The target was the bacterial YlxR domain-containing protein.

Target sequence: MTSQTPVRTCVGCREKADQTELVRVALDRSTDPPSVQWDEARRRPGRGAWVHRDPECAARALARGGFARSFRTRVDTAALEEARRLKRQENEGGSEI

Starting minibinder sequence: GILRIMRKYVRRLRRVRGSRRRTNRVKREMMRELSELLILPGAEEEWDRATEEVMHEVSGSHFLQDVMEDIDEEAIEIIDAAKRAQ

Predicted complex (target, then binder):
Amino acid sequence: MTSQTPVRTCVGCREKADQTELVRVALDRSTDPPSVQWDEARRRPGRGAWVHRDPECAARALARGGFARSFRTRVDTAALEEARRLKRQENEGGSEI
Amino acid sequence: GILRIMRKYVRRLRRVRGSRRRTNRVKREMMRELSELLILPGAEEEWDRATEEVMHEVSGSHFLQDVMEDIDEEAIEIIDAAKRAQ
Repeated sequence: MTSQTPVRTCVGCREKADQTELVRVALDRSTDPPSVQWDEARRRPGRGAWVHRDPECAARALARGGFARSFRTRVDTAALEEARRLKRQENEGGSEI
Repeated sequence: GILRIMRKYVRRLRRVRGSRRRTNRVKREMMRELSELLILPGAEEEWDRATEEVMHEVSGSHFLQDVMEDIDEEAIEIIDAAKRAQ
């Protein structure tokens, strides 16, 4: 019996996984180049890409230009990087000033 | 072209929502019809343009988003394979 959930390829590690294990990212084309945005609620229009929830997968995708390759265009990853950095700060200390 | 085909099948997918068997049949028919165009020169640009429009049109439905992203992954494999055969 095949899984009822879609199977997607993680941009970071390039392994296939059930969509439930992954987080969607999408392009906001209101800027040039388009901005890569986390889309955890799956409300962003356009083509998506998928990344494991494991933060190492996002880090690998960022380090290797995986989002530009996956979307097949130039992209701006600054917003995605900022959101990832803020989440990492929250996890490491659990503190806010 | 590709956009007209995608829109035709999106309309059919809306009618079979809730039936996995019927959804899979529609997906297979969609891919069979698309595959003839996806192997042609210029297909990648046409596919990217059409997908952008359709993914906007289905953004309010996780069901349609899931199906169209399945189709997108398969379409990209066909386009890439056709490019390698050149």

All structures and effects on binding described here were predicted by computer, and none was measured in a laboratory.

## Variant 1: E52D

Binder E52, in helix 3, lay against target R29 and formed a salt bridge with it. Carrying E52D, the binder was predicted to attach more firmly, and this variant became the reference, the design against which the next was built and judged.

The shorter acid kept both interactions with R29. Elsewhere, binder H62 gained a hydrogen bond to the backbone of target R42, while binder D72 lost its salt bridge to target R47. This exchange did not clearly explain the gain.

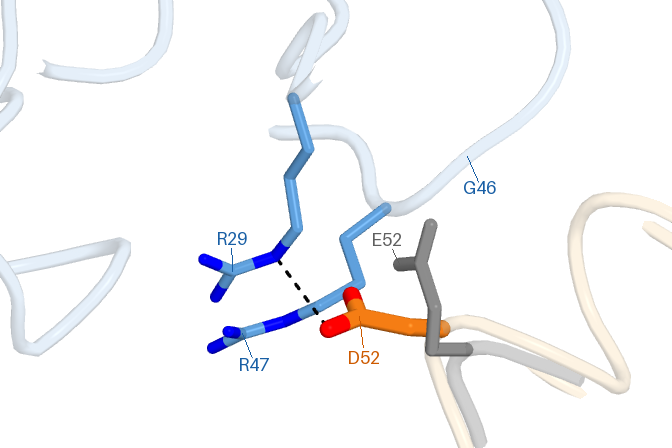
E52D, with the old side chain in gray, the new one in orange, and target R29, G46 and R47 in blue. Each close-up shows one of several predicted models, with close polar atoms joined by dashes; the description keeps to bonds found in a majority of the models.

## Variant 2: D66N

Binder D66, in helix 4, touched target P6 and made a backbone hydrogen bond with target R8, a hydrogen bond with Q19 and a salt bridge with R42. Predicted binding under D66N was preserved, and the reference stayed as it was.

Asparagine replaced the salt bridge with a hydrogen bond to R42 and kept the other contacts. Since it has nearly the shape of aspartate, the result suggested that charge was dispensable here.

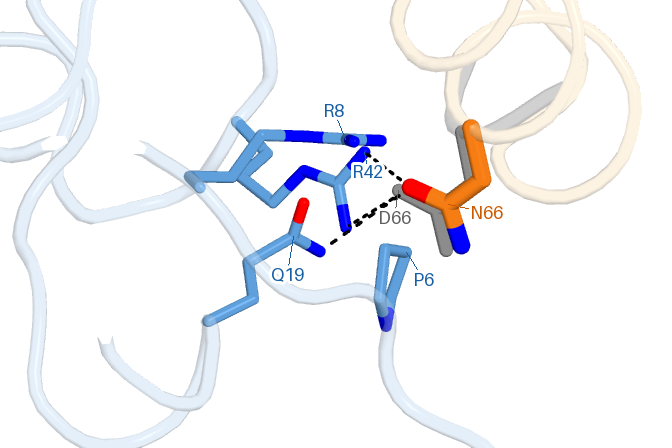
D66N beside target P6, R8, Q19 and R42.

## Variant 3: R21S+I76L

Binder R21, in helix 2, had no consistent target contact, while I76, in helix 4, rested against target R72. Against the reference, R21S+I76L won on predicted affinity, and both substitutions were carried forward.

S21 likewise found no lasting partner, and L76 still met R72. Salt bridges formed from binder D48 to target R29 and from binder D72 to target R47, while that from binder E69 to target R8 disappeared. Leucine may have fitted the hydrocarbon stem of R72 better, but this variant alone could not apportion the credit.

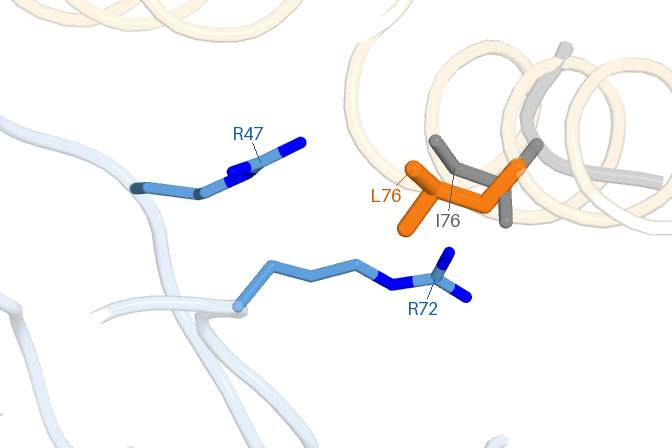
I76L beside target R47 and R72.

## Variant 4: Q65R

Binder Q65, in helix 4, leaned on target R24 and hydrogen-bonded to target R42. With Q65R, the binder was expected to attach far less firmly, so glutamine stayed.

The arginine formed a salt bridge with target D39 and hydrogen bonds to the target backbone at R42 and R44, but it also brought a positive charge close to R24. Binder H62 lost its bond to the R42 backbone. Repulsion probably outweighed the new attractions.

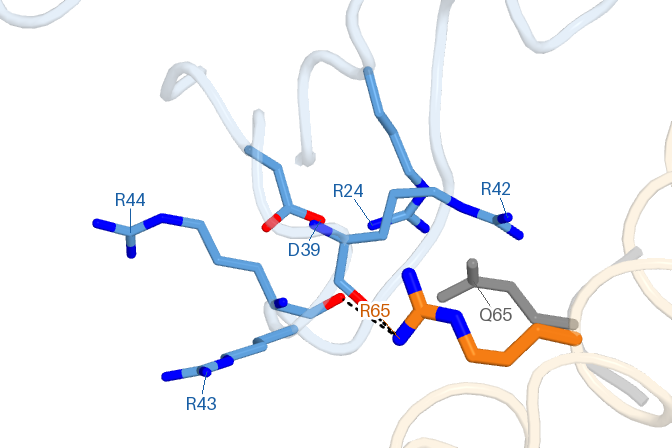
Q65R among target R24, D39, R42, R43 and R44.

## Variant 5: R20K

Binder R20, in helix 2, only grazed target Q4. Modelled binding under R20K was essentially unchanged, and the substitution was not adopted.

Lysine made the same marginal contact. Exchanging one long, positive side chain for another at the fringe of the interface apparently mattered little.

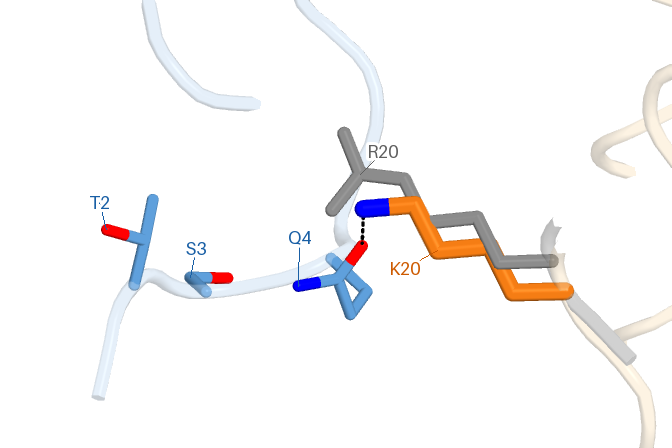
R20K near target T2, S3 and Q4.

## Variant 6: S59F+D66S

Binder S59, in the loop between helices 3 and 4, touched target P45, and binder D66 engaged target P6, R8, Q19 and R42. S59F+D66S lost heavily to the reference on computed affinity and was set aside.

F59 spread across target R43, R44 and P45. S66 hydrogen-bonded to R8 but gave up P6, Q19 and R42. Binder H62 also lost its bond to the target backbone, and binder Q65 its contact with target R24. Serine may have been too short for this site, although the bulky phenylalanine could also have contributed.

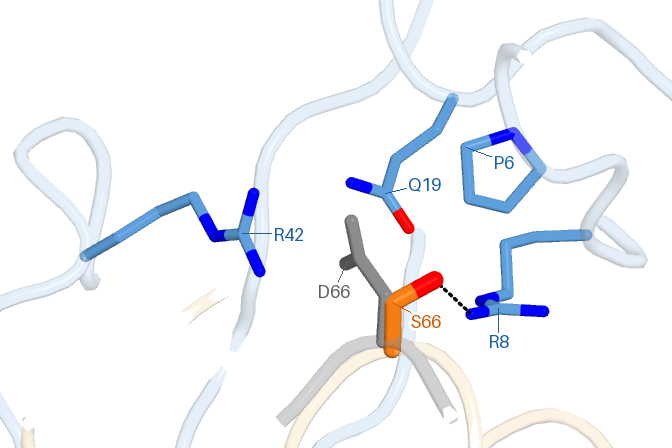
D66S with target P6, R8, Q19 and R42.

## Variant 7: E44D

Binder E44, in helix 3, formed a salt bridge with target R72. Carrying E44D, the binder was predicted to hold the target less firmly, and glutamate was retained.

D44 made no lasting target contact, and binder H62 lost its bond to the backbone of target R42. Aspartate has the same charge but is one methylene shorter, so insufficient reach was the likely problem.

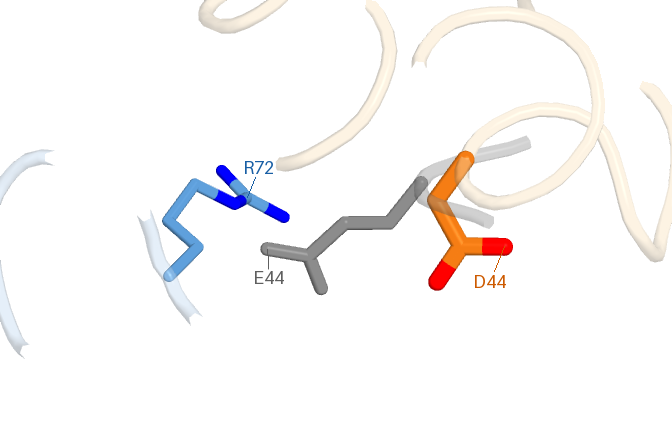
E44D and target R72.

## Variant 8: D48Y+L76E

Binder D48, in helix 3, formed salt bridges with target R29 and R47, and binder L76 lay against target R72. Predicted binding under D48Y+L76E was impaired, and neither substitution was kept.

Y48 hydrogen-bonded to target R29 and the F71 backbone and pressed against target R47, F71 and R72. E76 paired with the charges of R47 and R72. Among other shifts, binder D52 stopped resting on R29, and binder H62 and Q65 each lost a contact. The additions apparently did not repay these losses and that of the D48 salt bridges, but neither substitution could be blamed alone.

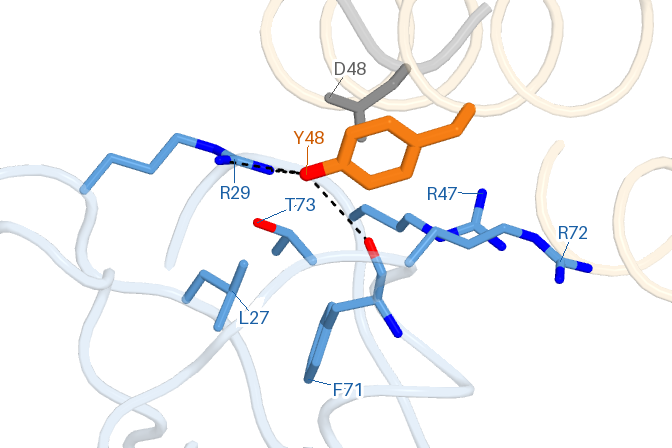
D48Y among target L27, R29, R47, F71, R72 and T73.

## Variant 9: E69N

Binder E69, in helix 4, made a salt bridge with target R24 and a hydrogen bond with target W50, both on strands. Against the reference, E69N lost by a wide margin on modelled affinity and was dropped.

N69 gave up both interactions and merely touched target R8, while binder L76 picked up target R47. Asparagine is both shorter and neutral, so the cost could have come from reach, charge or both.

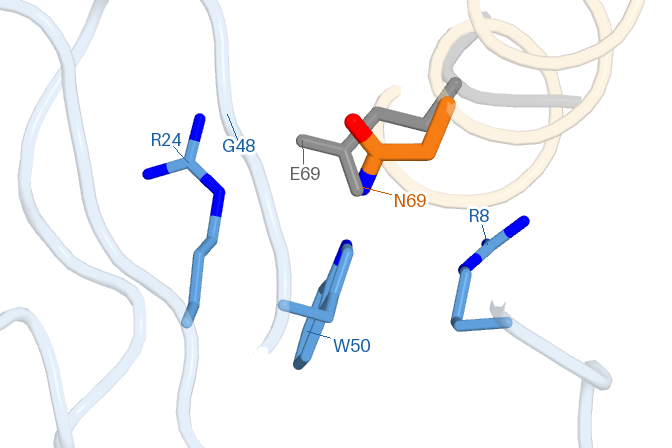
E69N with target R8, R24, G48 and W50.

## Variant 10: Q65I+L76Q

Binder Q65 contacted target R24 and hydrogen-bonded to target R42, while binder L76 met target R72. With Q65I+L76Q, the binder was expected to attach less firmly, and the reference stood.

I65, whose side chain cannot form hydrogen bonds, only brushed R42. Q76 hydrogen-bonded to R72, and binder D48 settled against target R47. Losing the polar contact at position 65 was a plausible cause, as was losing the nonpolar fit at 76.

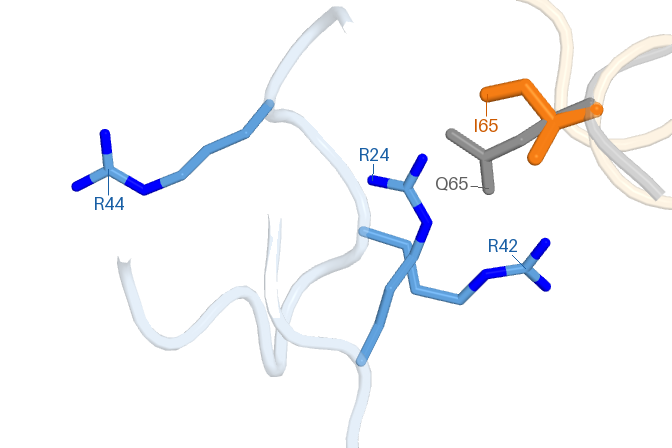
Q65I near target R24, R42 and R44.

## Variant 11: H56M+D80P

Binder H56, in helix 3, rested on target P45, and binder D80, in helix 4, formed a salt bridge with target R72. Computed binding under H56M+D80P was preserved, and the reference did not change.

M56 kept the P45 contact, whereas P80 had no stable partner. Binder D48 moved a salt bridge from target R29 to R72, and target R47 paired with binder D52 in place of binder D72. This reshuffling of acids may have compensated for the loss of D80. Proline usually disturbs a helix, but might have been tolerated this near the chain's end.

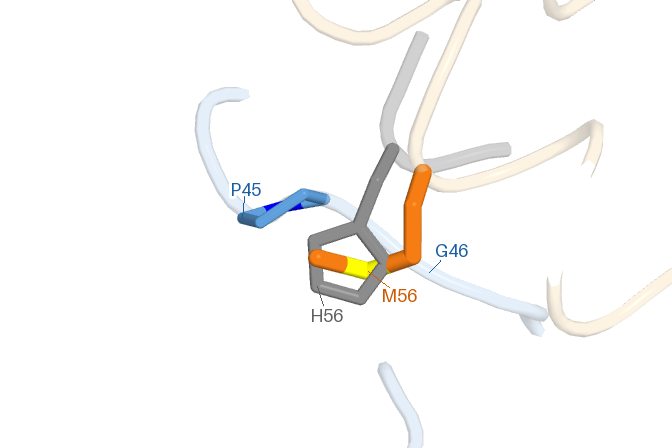
H56M beside target P45 and G46.

## Variant 12: L76I

Binder L76 lay against target R72, and L76I restored the starting residue while leaving binder S21 in place. The variant lost to the reference on predicted affinity, so leucine stayed.

I76 still touched R72, as binder E44 and D48 now did, but the salt bridge changes of variant 3 were all reversed. This isolated a benefit of leucine. Isoleucine branches nearer the backbone and is less favorable in helices, either of which could have mattered.

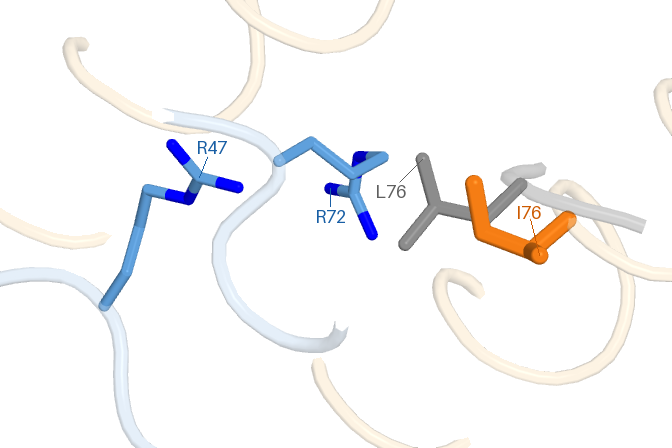
L76I with target R47 and R72.

## Variant 13: H62F+Q65R

Binder H62, in helix 4, touched target R42 and hydrogen-bonded to its backbone, and binder Q65 engaged target R24 and R42. Carrying H62F+Q65R, the binder was modelled as attaching far less firmly, and the pair was discarded.

F62 kept the contact without the hydrogen bond. R65 bonded to the R42 backbone but sat near the positive charges of both R24 and R42. Binder E69 gained contacts with target R8 and W50. Since Q65R alone had been very costly, repulsion was again the likely cause, and the effect of H62F remained unresolved.

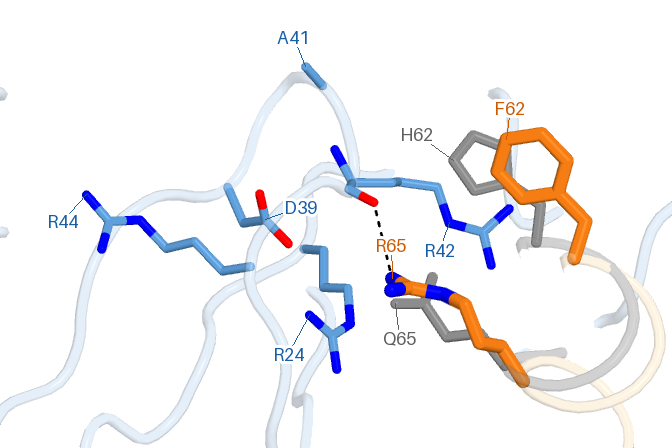
H62F+Q65R among target R24, D39, A41, R42 and R44.

## Variant 14: T51Y

Binder T51, in helix 3, sat against target R47. Predicted binding under T51Y was improved, and this variant became the reference.

Y51 kept the same partner. Binder E69 regained its salt bridge to target R8, while binder D48 lost its bridge to target R29 and binder H62 its bond to the target backbone. An aromatic ring offers arginine a broader surface than threonine does, and possibly a cation–π interaction, which may explain the gain.

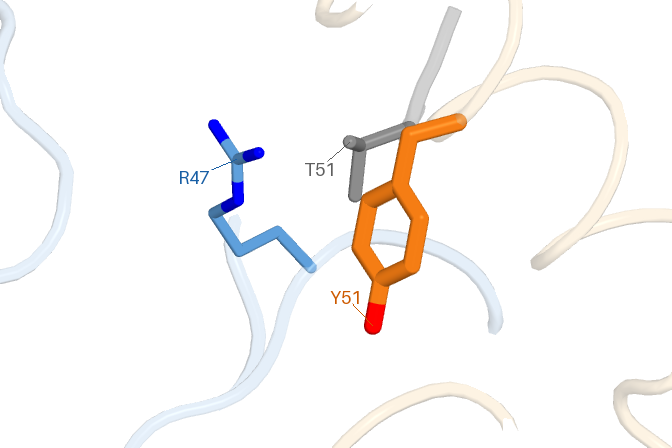
T51Y beside target R47.

## Variant 15: L76I

In the reference now containing Y51, binder L76 still touched target R72. Against it, L76I lost on computed affinity, and leucine was retained.

I76 also touched R72, and no other contact changed, so the contacts did not explain the loss. The salt bridge shifts of variant 12 therefore seemed unnecessary for the leucine preference, leaving shape or helix propensity as more consistent possibilities.

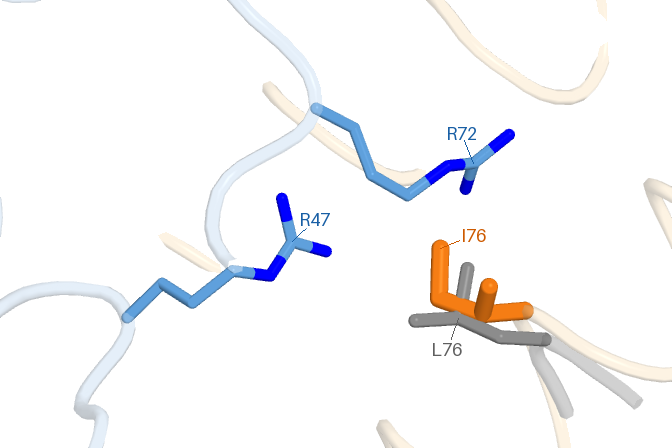
L76I next to target R47 and R72.

## Variant 16: Q65R

Binder Q65 had kept its contact with target R24 and its hydrogen bond to target R42 after T51Y. With Q65R added, the binder was predicted to attach far less firmly, and the reference was unchanged.

R65 again paired with target D39, bonded to the target backbone at R42 and R44, and approached R24. New contacts elsewhere, including a hydrogen bond from binder E73 to target T9, did not compensate. Proximity to R24 was common to every R65 variant, supporting repulsion as the cause.

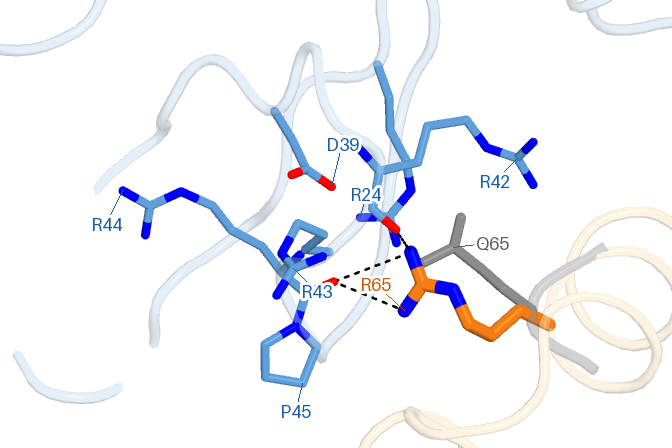
Q65R with target R24, D39 and R42 through P45.

## Variant 17: E44K

Binder E44 held a salt bridge with target R72, and E44K reversed its charge. Modelled binding was severely impaired, so glutamate stayed.

K44 touched R72 and hydrogen-bonded to its backbone, but could not replace the salt bridge. Together with E44D, this suggested that the position needed both negative charge and enough length to deliver it.

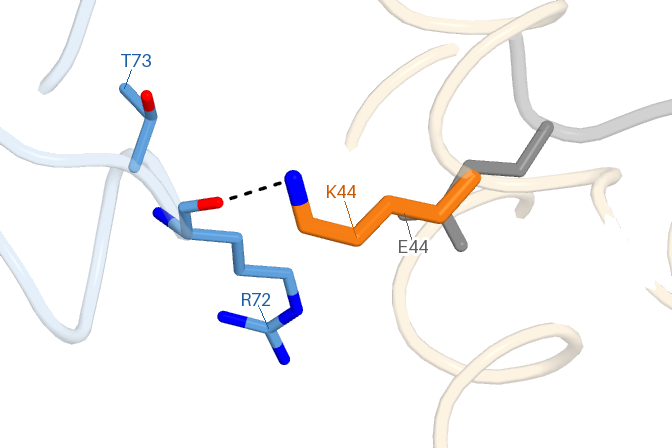
E44K near target R72 and T73.

## Variant 18: H62I

Binder H62 rested against target R42, without a backbone hydrogen bond in this reference. H62I tied with the reference on predicted affinity and was not carried forward.

I62 made the same contact, and nothing else shifted. The position seemed to supply a surface for R42 rather than any chemistry specific to histidine.

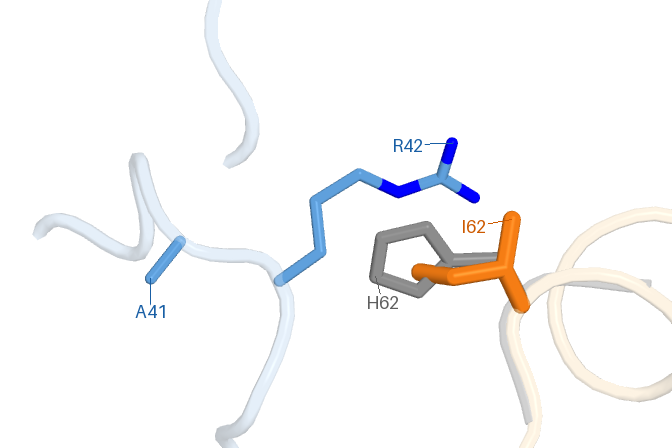
H62I beside target A41 and R42.

## Variant 19: D66Q

Binder D66 touched target P6, hydrogen-bonded with target R8 and Q19, and formed a salt bridge with target R42. Carrying D66Q, the binder was expected to attach far less firmly, and aspartate was kept.

Q66 retained the P6 and R8 contacts and hydrogen-bonded to R42, much as asparagine had, but it lost Q19. Gains by binder D48 and Q65 did not offset the change. Because neutral asparagine had been tolerated, the extra length was the likelier fault. The Q19 bond had also been missing with S66.

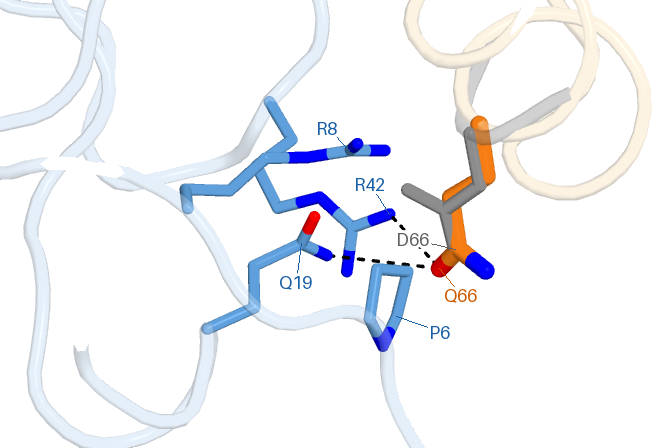
D66Q among target P6, R8, Q19 and R42.

## The final design

The best design was variant 14, which carried R21S+T51Y+E52D+I76L relative to the start. It was predicted to bind far better than the starting design, and its interface was modelled with confidence.

Final sequence: GILRIMRKYVRRLRRVRGSRSRTNRVKREMMRELSELLILPGAEEEWDRAYDEVMHEVSGSHFLQDVMEDIDEEALEIIDAAKRAQ

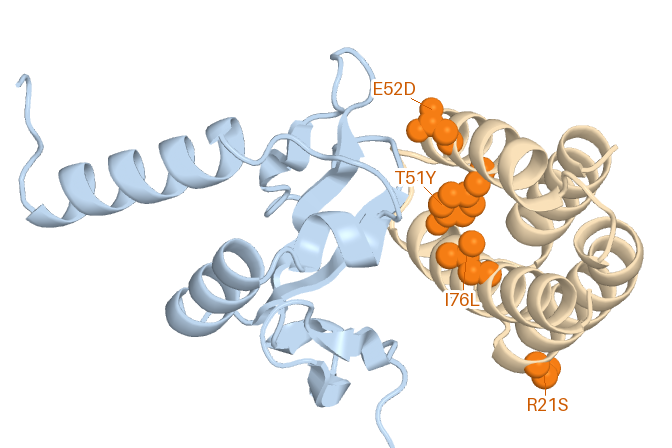
The final complex, with the target in pale blue, the binder in pale orange, and side chains that differ from the start as orange spheres.

## What the target wanted from a binder

The predictions favored an acidic face on binder helices 3 and 4, set against the target's many arginines, with each side chain of suitable length. Binder positions 44, 65, 66 and 69 were the most sensitive of those tested. Glutamate was preferred at 44, reaching target R72, and at 69, engaging target R8, R24 and W50. Neutral, polar glutamine suited 65, next to target R24 and R42. Position 66 accepted aspartate or asparagine, both of which hydrogen-bonded to target Q19.

The predictions also favored tyrosine at binder 51 against target R47, aspartate over glutamate at 52 beside target R29, and leucine over isoleucine at 76 against target R72. Binder D48, D70, D72 and D80 supplied further salt bridges, though none was tested alone. Binder positions 20 and 62 each tolerated a single substitution, and 56 and 80 a joint one.

The predictions disfavored positive charge at binder 44 or 65, a shorter acid at 44, a short neutral residue at 69 and a longer side chain at 66. Extra contacts did not rescue variants that placed a positive charge at 44 or 65, beside the target's arginines.